Substitutions in a nanobody modelled against a Shewanella cytochrome c3 family protein

Target cytochrome: MMKYLKIRYLLLTFAIVLFSNGAAAAELGKTHKNAGIGCADCHGNRKPSEAAPMFACIQCHDTKKLADTTKDIEPTNPHQNRHNGTETNCNTCHHQHKPSENACIGCHERWEFKKLP

Starting nanobody: QVQLVESGGGSVQAGGSLRLSCAASGRTSELESVAWFRQAPGKERENVAVIFFDHDRIYYAESVKGRFTISRDNAKNTVYLQMNSLKPEDTAVYYCAAFEFTKSPKSPTIIRRYWGQGTQVTVSS

Backbone model:
């Protein structure tokens, strides 16, 4: 009985990790492409290997309005903080070509967010 | 349904100033923002400044911050770009673009962009 329970926990853990990794990576870059945003709209004249500047996001994403829109998100407003106000670099958390990541958790270990596009 | 006309381009010496205008006409009530872009020969267009009409929120590319100022005259449907301390690397065709976003909760967001014809800015050393 104990051997079968350990095997089931291992399989469940492996399956959870696989599902978590797959869904976030494909959506954000494709979402922008479907909205008519091309490669140069983000990268401009930069090499494709360079991260797009935050200003490329701001051409469509008003950072002060975004902070207002998310002011009631628990446990904290992800778009306004004491470190950078409303101007935290978007690339700190949001990625177009890989899964977005919660950069706050390293210092704020209980700050989990339900949605991180 | 939206027409944009840029004006104010020209040639200046490095350190000089120019003021660009972007006059909008047609069905402008759905526009949410206007941005200035520039394109040097052989380069892609790049955004340098944006004004969002909601509270007139303004943002600048790092390369122009402190030197360029975007502003709006709502009564004239005109957006301006005041360019100071011009450098040879600011040489480009400058375009204004106006943005409209779909607001339907049942449809995907669609971005409509309207472009002007462009105005040449040349900064000599």

Both chains were numbered sequentially, without an antibody numbering scheme. All structures and outcomes were computed, not measured, and real binding may differ.

The site combined helices and loops. The binder's CDR2 residues Phe52, Arg57 and Tyr59 surrounded target Asp62, while framework Asn47 and Ala61, with CDR2 Val50, covered target Phe55. Framework Lys43 and Glu44 met target Asn45, and CDR3 reached target Gly36, Ile37, Asp41 and Cys60. Each variant was compared with its parent, the best design so far.

(1) With serine in place of Asp54 and phenylalanine in place of Tyr59, both in CDR2, predicted affinity was compromised. Ser54 gained a hydrogen bond to target Asp62. Phe59 still lay against target Phe55 and Ile58 but, lacking a hydroxyl, lost the hydrogen bonds to target Asp62, Thr63 and Lys64. That loss probably outweighed the gain.

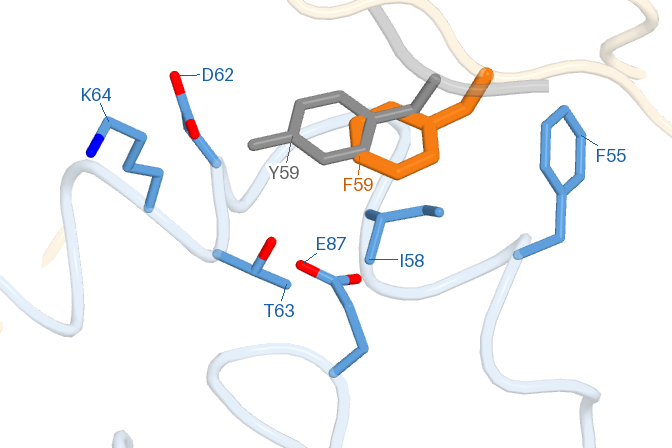
Phenylalanine (new, orange) in place of Tyr59 (old, gray), with target Phe55, Ile58, Asp62 and Thr63 (blue). Only one of the repeated predictions is pictured each time, with dashes for its possible hydrogen bonds; a bond that most other predictions lack is treated as absent in the text.

(2) Methionine in place of Phe52, with asparagine in place of both Asp54 and Tyr59, had a strongly unfavorable predicted effect on binding. The variant could not be placed reliably. It lacked two CDR2 rings, one against target Cys60 and Asp62 and one against target Phe55 and Ile58, which may have left too little packing surface.

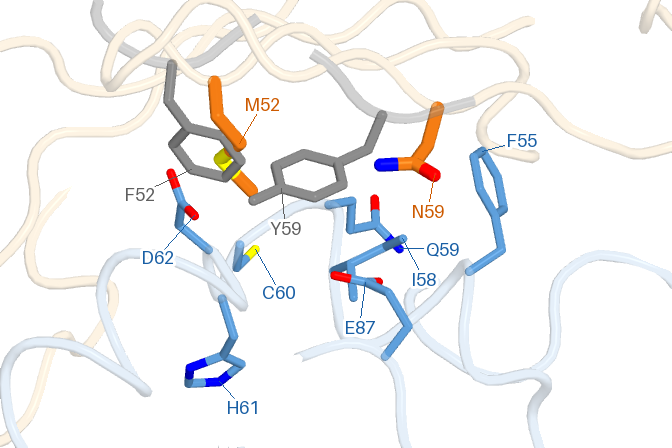
Asparagine for Tyr59 and methionine for Phe52, near target Phe55, Cys60 and Asp62.

(3) After serine was put in place of Arg57, glycine in place of Thr109 and asparagine in place of Arg113, modelled binding deteriorated. Ser57 hydrogen-bonded to target Asp62, but the arginine's salt bridge and packing were gone. In CDR3, Asn113 lost the salt bridge to target Asp41, and Gly109 gave up only a marginal contact. Removing two charge pairs was the likely cost.

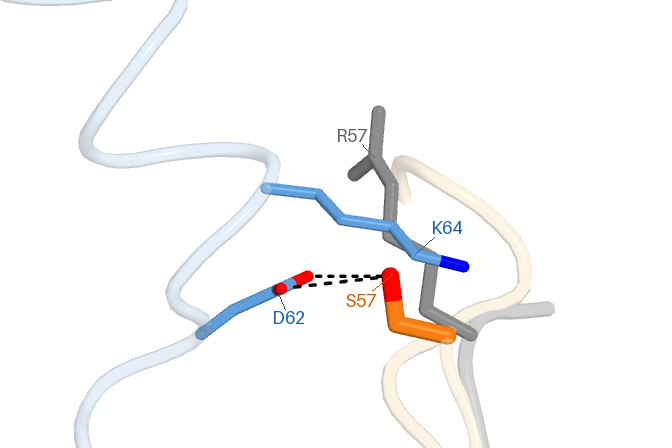
Serine for Arg57, the parent overlaid on the variant's pose, with target Asp62 and Lys64.

(4) Judged against the parent, tryptophan in place of Phe101 and proline in place of Arg113 conferred greatly diminished predicted binding. No dependable complex emerged. The larger ring may have crowded target Cys60, while proline could not pair with target Asp41 and may have distorted CDR3.

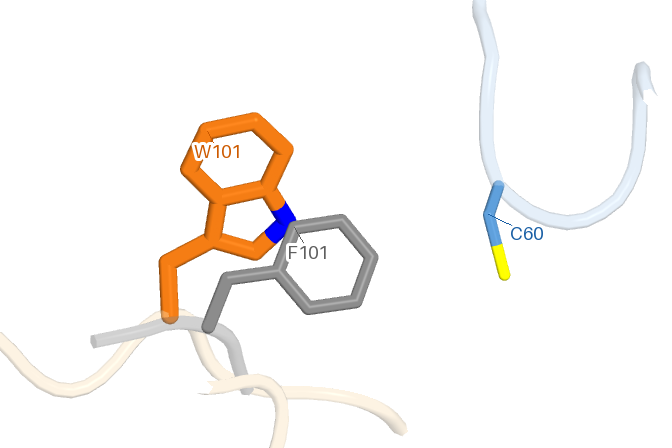
Tryptophan for Phe101, overlaid on the parent's pose, beside target Cys60.

(5) With leucine in place of Phe52, methionine in place of Tyr59 and valine in place of Ile111, predicted affinity was severely compromised. The binding mode became uncertain. All three replacements were hydrophobic, but they removed two flat rings and a hydroxyl and shortened the side chain facing target Ile37. Hydrophobicity alone appeared insufficient.

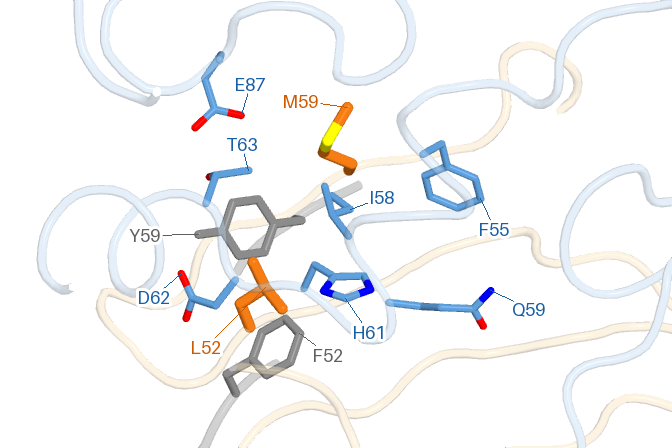
Methionine for Tyr59 and leucine for Phe52, near target Phe55, Ile58 and Asp62.

(6) Arginine in place of Phe99 and lysine in place of Ile110 had a favorable predicted effect on binding. Neither CDR3 position had previously held a stable contact. Arg99 rested against target Cys60, which binder Phe101 no longer touched, and hydrogen-bonded to the backbone of target Gln59. Lys110 bonded to the backbone of target Asn34, and binder Ile111 gained a backbone bond with target Ala35. Long hydrogen-bond donors seemed to suit these exposed backbone groups, although their separate contributions were unknown. This variant became the parent.

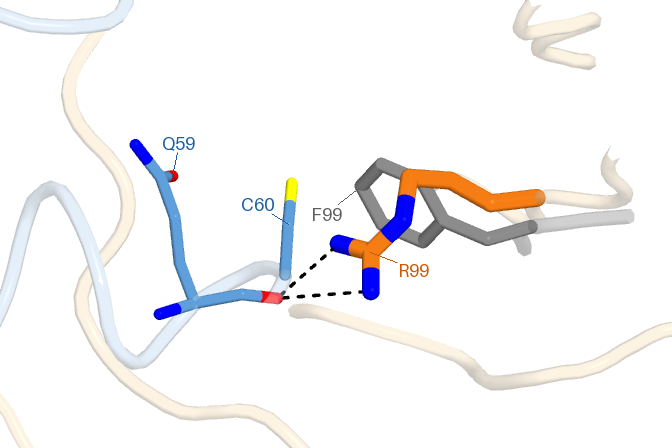
Arginine for Phe99, beside target Gln59 and Cys60.

(7) After tyrosine was put in place of Phe52, tryptophan in place of Tyr59 and isoleucine in place of Arg113, modelled binding deteriorated sharply. The variant had no convincing position on the target. Both CDR2 residues stayed aromatic but grew, possibly beyond the available room, and isoleucine offered no charge to target Asp41.

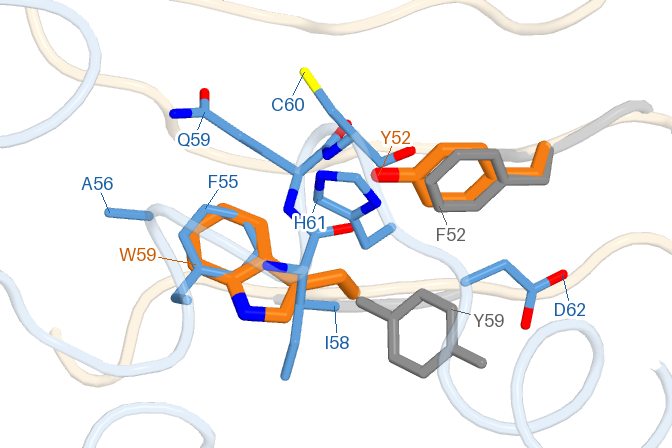
Tryptophan for Tyr59 and tyrosine for Phe52, overlaid on the parent's pose, near target Phe55, Ile58 and Asp62.

(8) Relative to the parent, isoleucine in place of Phe52, alanine in place of Tyr59 and valine in place of Ile111 conferred much weaker predicted binding. The complex was again unresolved. Alanine could supply neither the tyrosine's broad packing nor its side-chain hydrogen bonds, and smaller residues at the other two positions probably reduced the fit further.

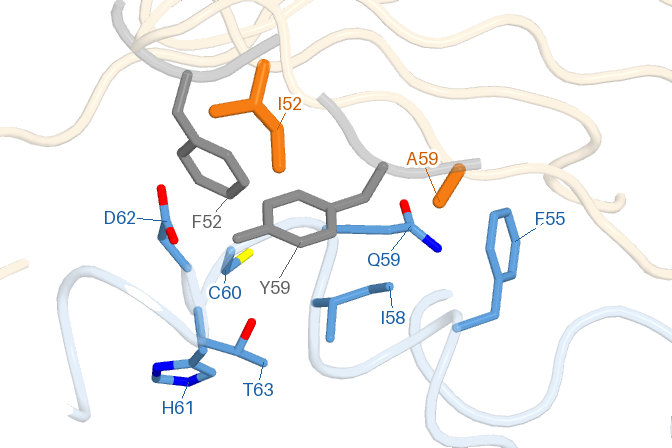
Alanine for Tyr59 and isoleucine for Phe52, near target Phe55, Ile58, Cys60 and Asp62.

(9) With tyrosine in place of Phe52 and glutamate in place of Arg99, predicted affinity fell steeply. No trustworthy pose was obtained. Glutamate could not donate the arginine's hydrogen bond to the target Gln59 backbone, and it brought negative charge toward an acidic region. The added hydroxyl at position 52 may also have fitted poorly.

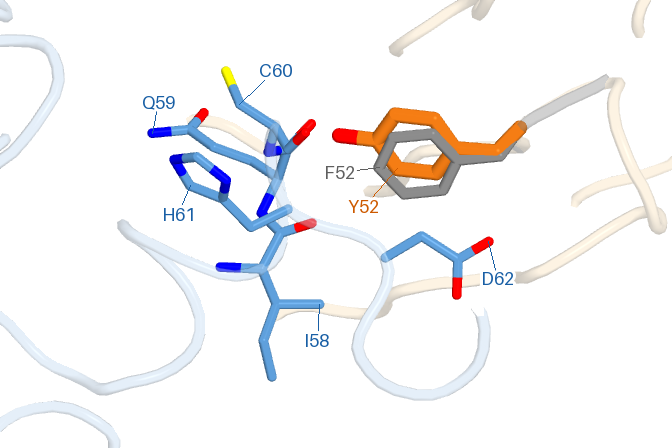
Tyrosine for Phe52, overlaid on the parent's pose, near target Gln59, Cys60 and Asp62.

(10) Lysine in place of Phe52, glutamate in place of Asp54 and histidine in place of Arg57 had a highly unfavorable predicted effect on binding. The variant lacked a well-defined placement. Asp54 had already been close to the like-charged target Asp62, and glutamate kept that charge. The loss of the Phe52 ring and the Arg57 salt bridge were plausible causes.

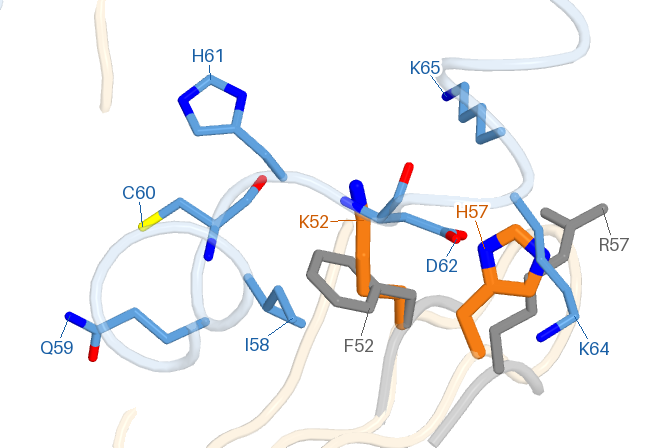
Lysine for Phe52 and histidine for Arg57, overlaid on the parent's pose, near target Cys60, Asp62 and Lys64.

(11) After lysine was put in place of Arg57 and leucine in place of Thr109, modelled binding deteriorated greatly. Lys57 formed a salt bridge with target Glu87 instead of Asp62 and left target Lys64 and Lys65. Binder Tyr59 also lost its hold on target Asp62, while Leu109 only grazed target Ala35. Retaining the charge apparently did not preserve the surrounding network.

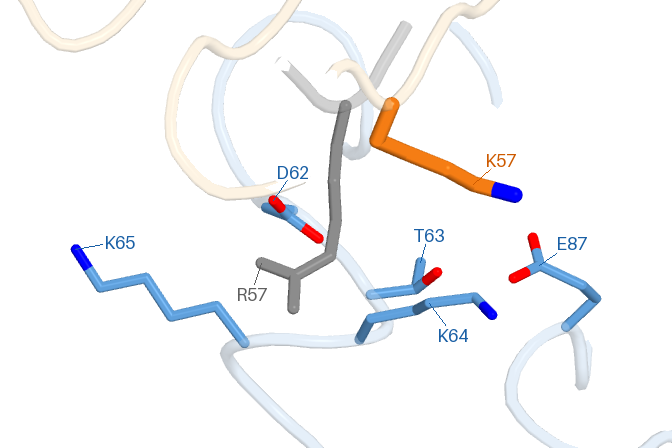
Lysine for Arg57, with target Asp62, Lys64, Lys65 and Glu87.

(12) Judged against the parent, threonine in place of His55, tyrosine in place of Lys103 and asparagine in place of Lys106 conferred improved predicted binding. Unlike the histidine, CDR2 Thr55 engaged the target, hydrogen-bonding to Asp62 and fitting against Asp62 and Lys64. Binder Arg57 now paired with target Glu87 instead of Asp62 and bonded to target Thr63, while binder Arg99 lost its bond to target Gln59. The small hydroxyl side chain offered the simplest explanation, but indirect effects from CDR3 positions 103 and 106, which made no lasting contacts, could not be excluded. This variant became the parent.

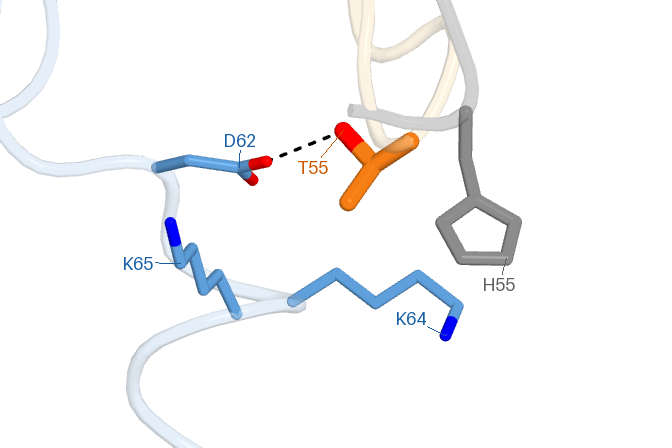
Threonine for His55, beside target Asp62, Lys64 and Lys65.

(13) With threonine in place of Arg57 and glycine in place of Pro108, predicted affinity was compromised. Thr57 hydrogen-bonded to target Asp62 but gave up the links to target Thr63 and Glu87, presumably being too short and uncharged. Binder Tyr59 lost its contact with target Asp62. CDR3 position 108 remained outside the interface.

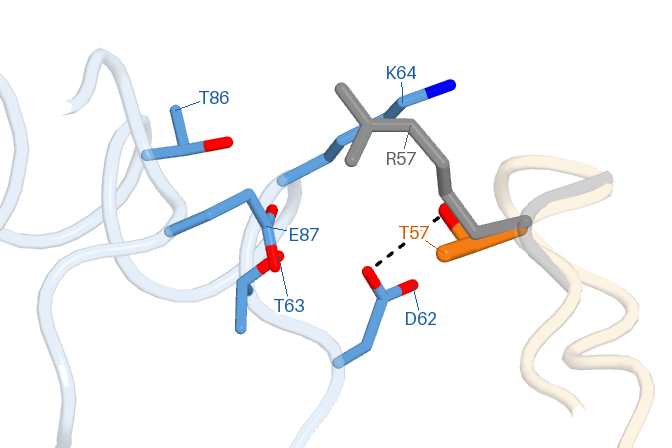
Threonine for Arg57, with target Asp62, Thr63 and Glu87.

(14) Threonine in place of Arg57, paired with leucine in place of Thr109, had a strongly unfavorable predicted effect on binding. Thr57 touched target Asp62 and Lys64, but the salt bridge to target Glu87 was lost, as was the bond from binder Tyr59 to target Asp62. Leu109 made no persistent contact. The contacts did not explain why the decline exceeded that of variant 13.

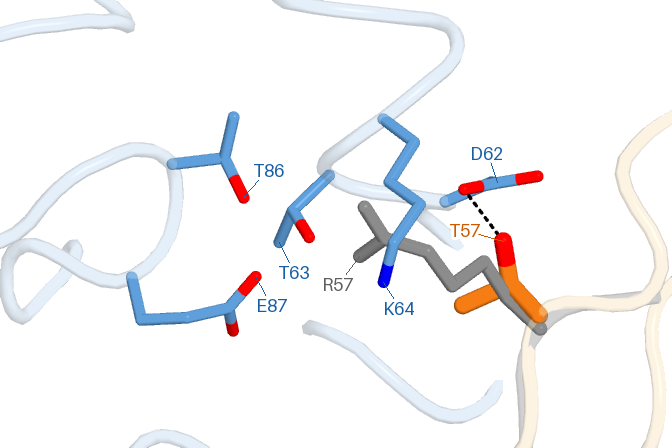
Threonine for Arg57, near target Asp62, Lys64 and Glu87.

(15) After glycine was put in place of both Glu30 and Pro108, and threonine in place of Arg57, modelled binding deteriorated. Neither glycine engaged the target. Thr57 made only a hydrogen bond to target Asp62, which binder Tyr59 again released. Binder Glu32 gained a salt bridge with target Lys65, but the outcome resembled variant 13, suggesting that the CDR1 substitution at position 30 mattered little.

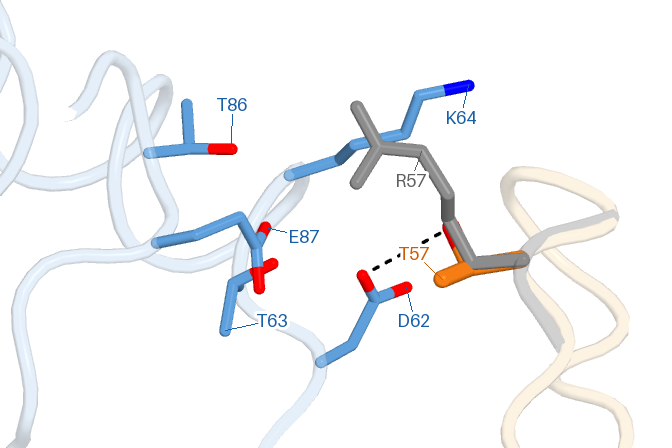
Threonine for Arg57, among target Asp62, Thr63, Lys64 and Glu87.

(16) Relative to the parent, tyrosine in place of Phe52 and asparagine in place of Arg57 conferred greatly diminished predicted binding. No credible arrangement was found. Asparagine lacked the charge to pair with target Glu87. Tyrosine may have been hard to accommodate where phenylalanine met target Gln59, Cys60 and Asp62, consistent with variants 7 and 9.

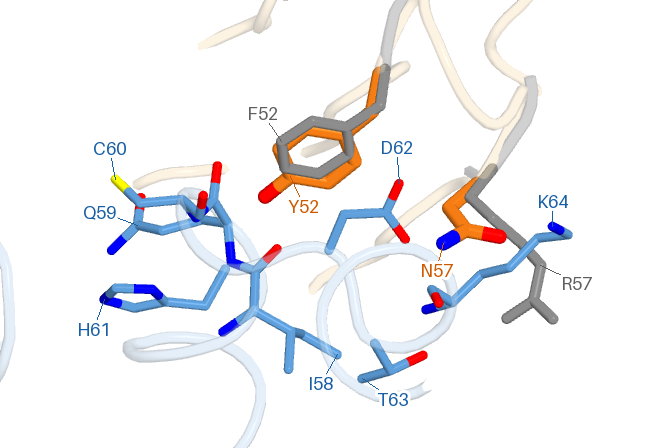
Tyrosine for Phe52 and asparagine for Arg57, overlaid on the parent's pose, near target Gln59, Cys60 and Asp62.

(17) With serine in place of Arg57, leucine in place of Thr109 and aspartate in place of Arg113, predicted affinity was compromised. Ser57 bonded only to target Asp62, Asp113 no longer engaged the like-charged target Asp41, and Leu109 merely brushed target Ala35. As in variant 3, the loss of two salt bridges was the probable cause.

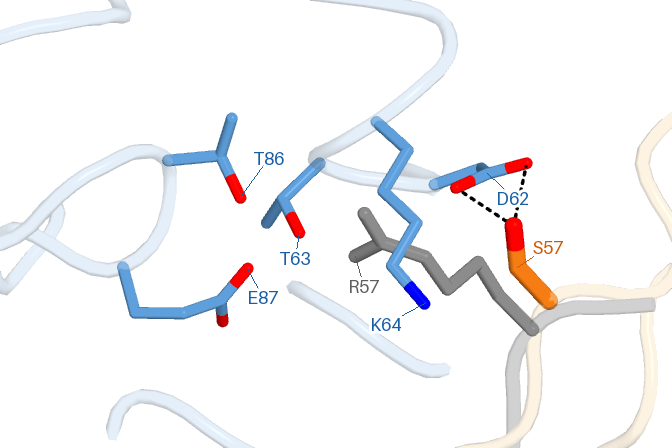
Serine for Arg57, with target Asp62, Thr63 and Glu87.

The best design overall was variant 12, which carried Thr55, Arg99, Tyr103, Asn106 and Lys110. Its predicted binding was far better than that of the starting nanobody, and its interface was modelled with moderate confidence.

Final nanobody: QVQLVESGGGSVQAGGSLRLSCAASGRTSELESVAWFRQAPGKERENVAVIFFDTDRIYYAESVKGRFTISRDNAKNTVYLQMNSLKPEDTAVYYCAAREFTYSPNSPTKIRRYWGQGTQVTVSS

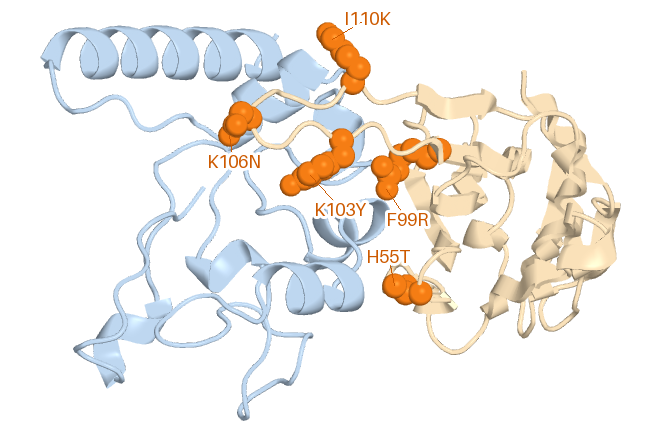
The final complex, with the target pale blue, the binder pale orange and side chains differing from the start as orange spheres.

The predictions favored a binder that surrounded target Asp62 with CDR2: phenylalanine at 52 for packing, a small hydroxyl residue at 55, arginine at 57 to reach target Thr63 and Glu87, and tyrosine at 59 to combine packing against target Phe55 and Ile58 with hydrogen bonding. In CDR3 they favored long, basic donors at 99 and 110 for the target backbone at Cys60 and Asn34, isoleucine at 111 against target Ile37, and arginine at 113 opposite target Asp41. The framework contacts around target Asn45 and Phe55 persisted, but those binder residues were never varied.

The predictions disfavored replacing binder Phe52 or Tyr59, even with other aromatics, exchanging Arg57 for lysine or a shorter residue, and removing the positive charge at 99 or 113. Because every variant combined substitutions, these preferences were inferred from recurring patterns rather than isolated effects.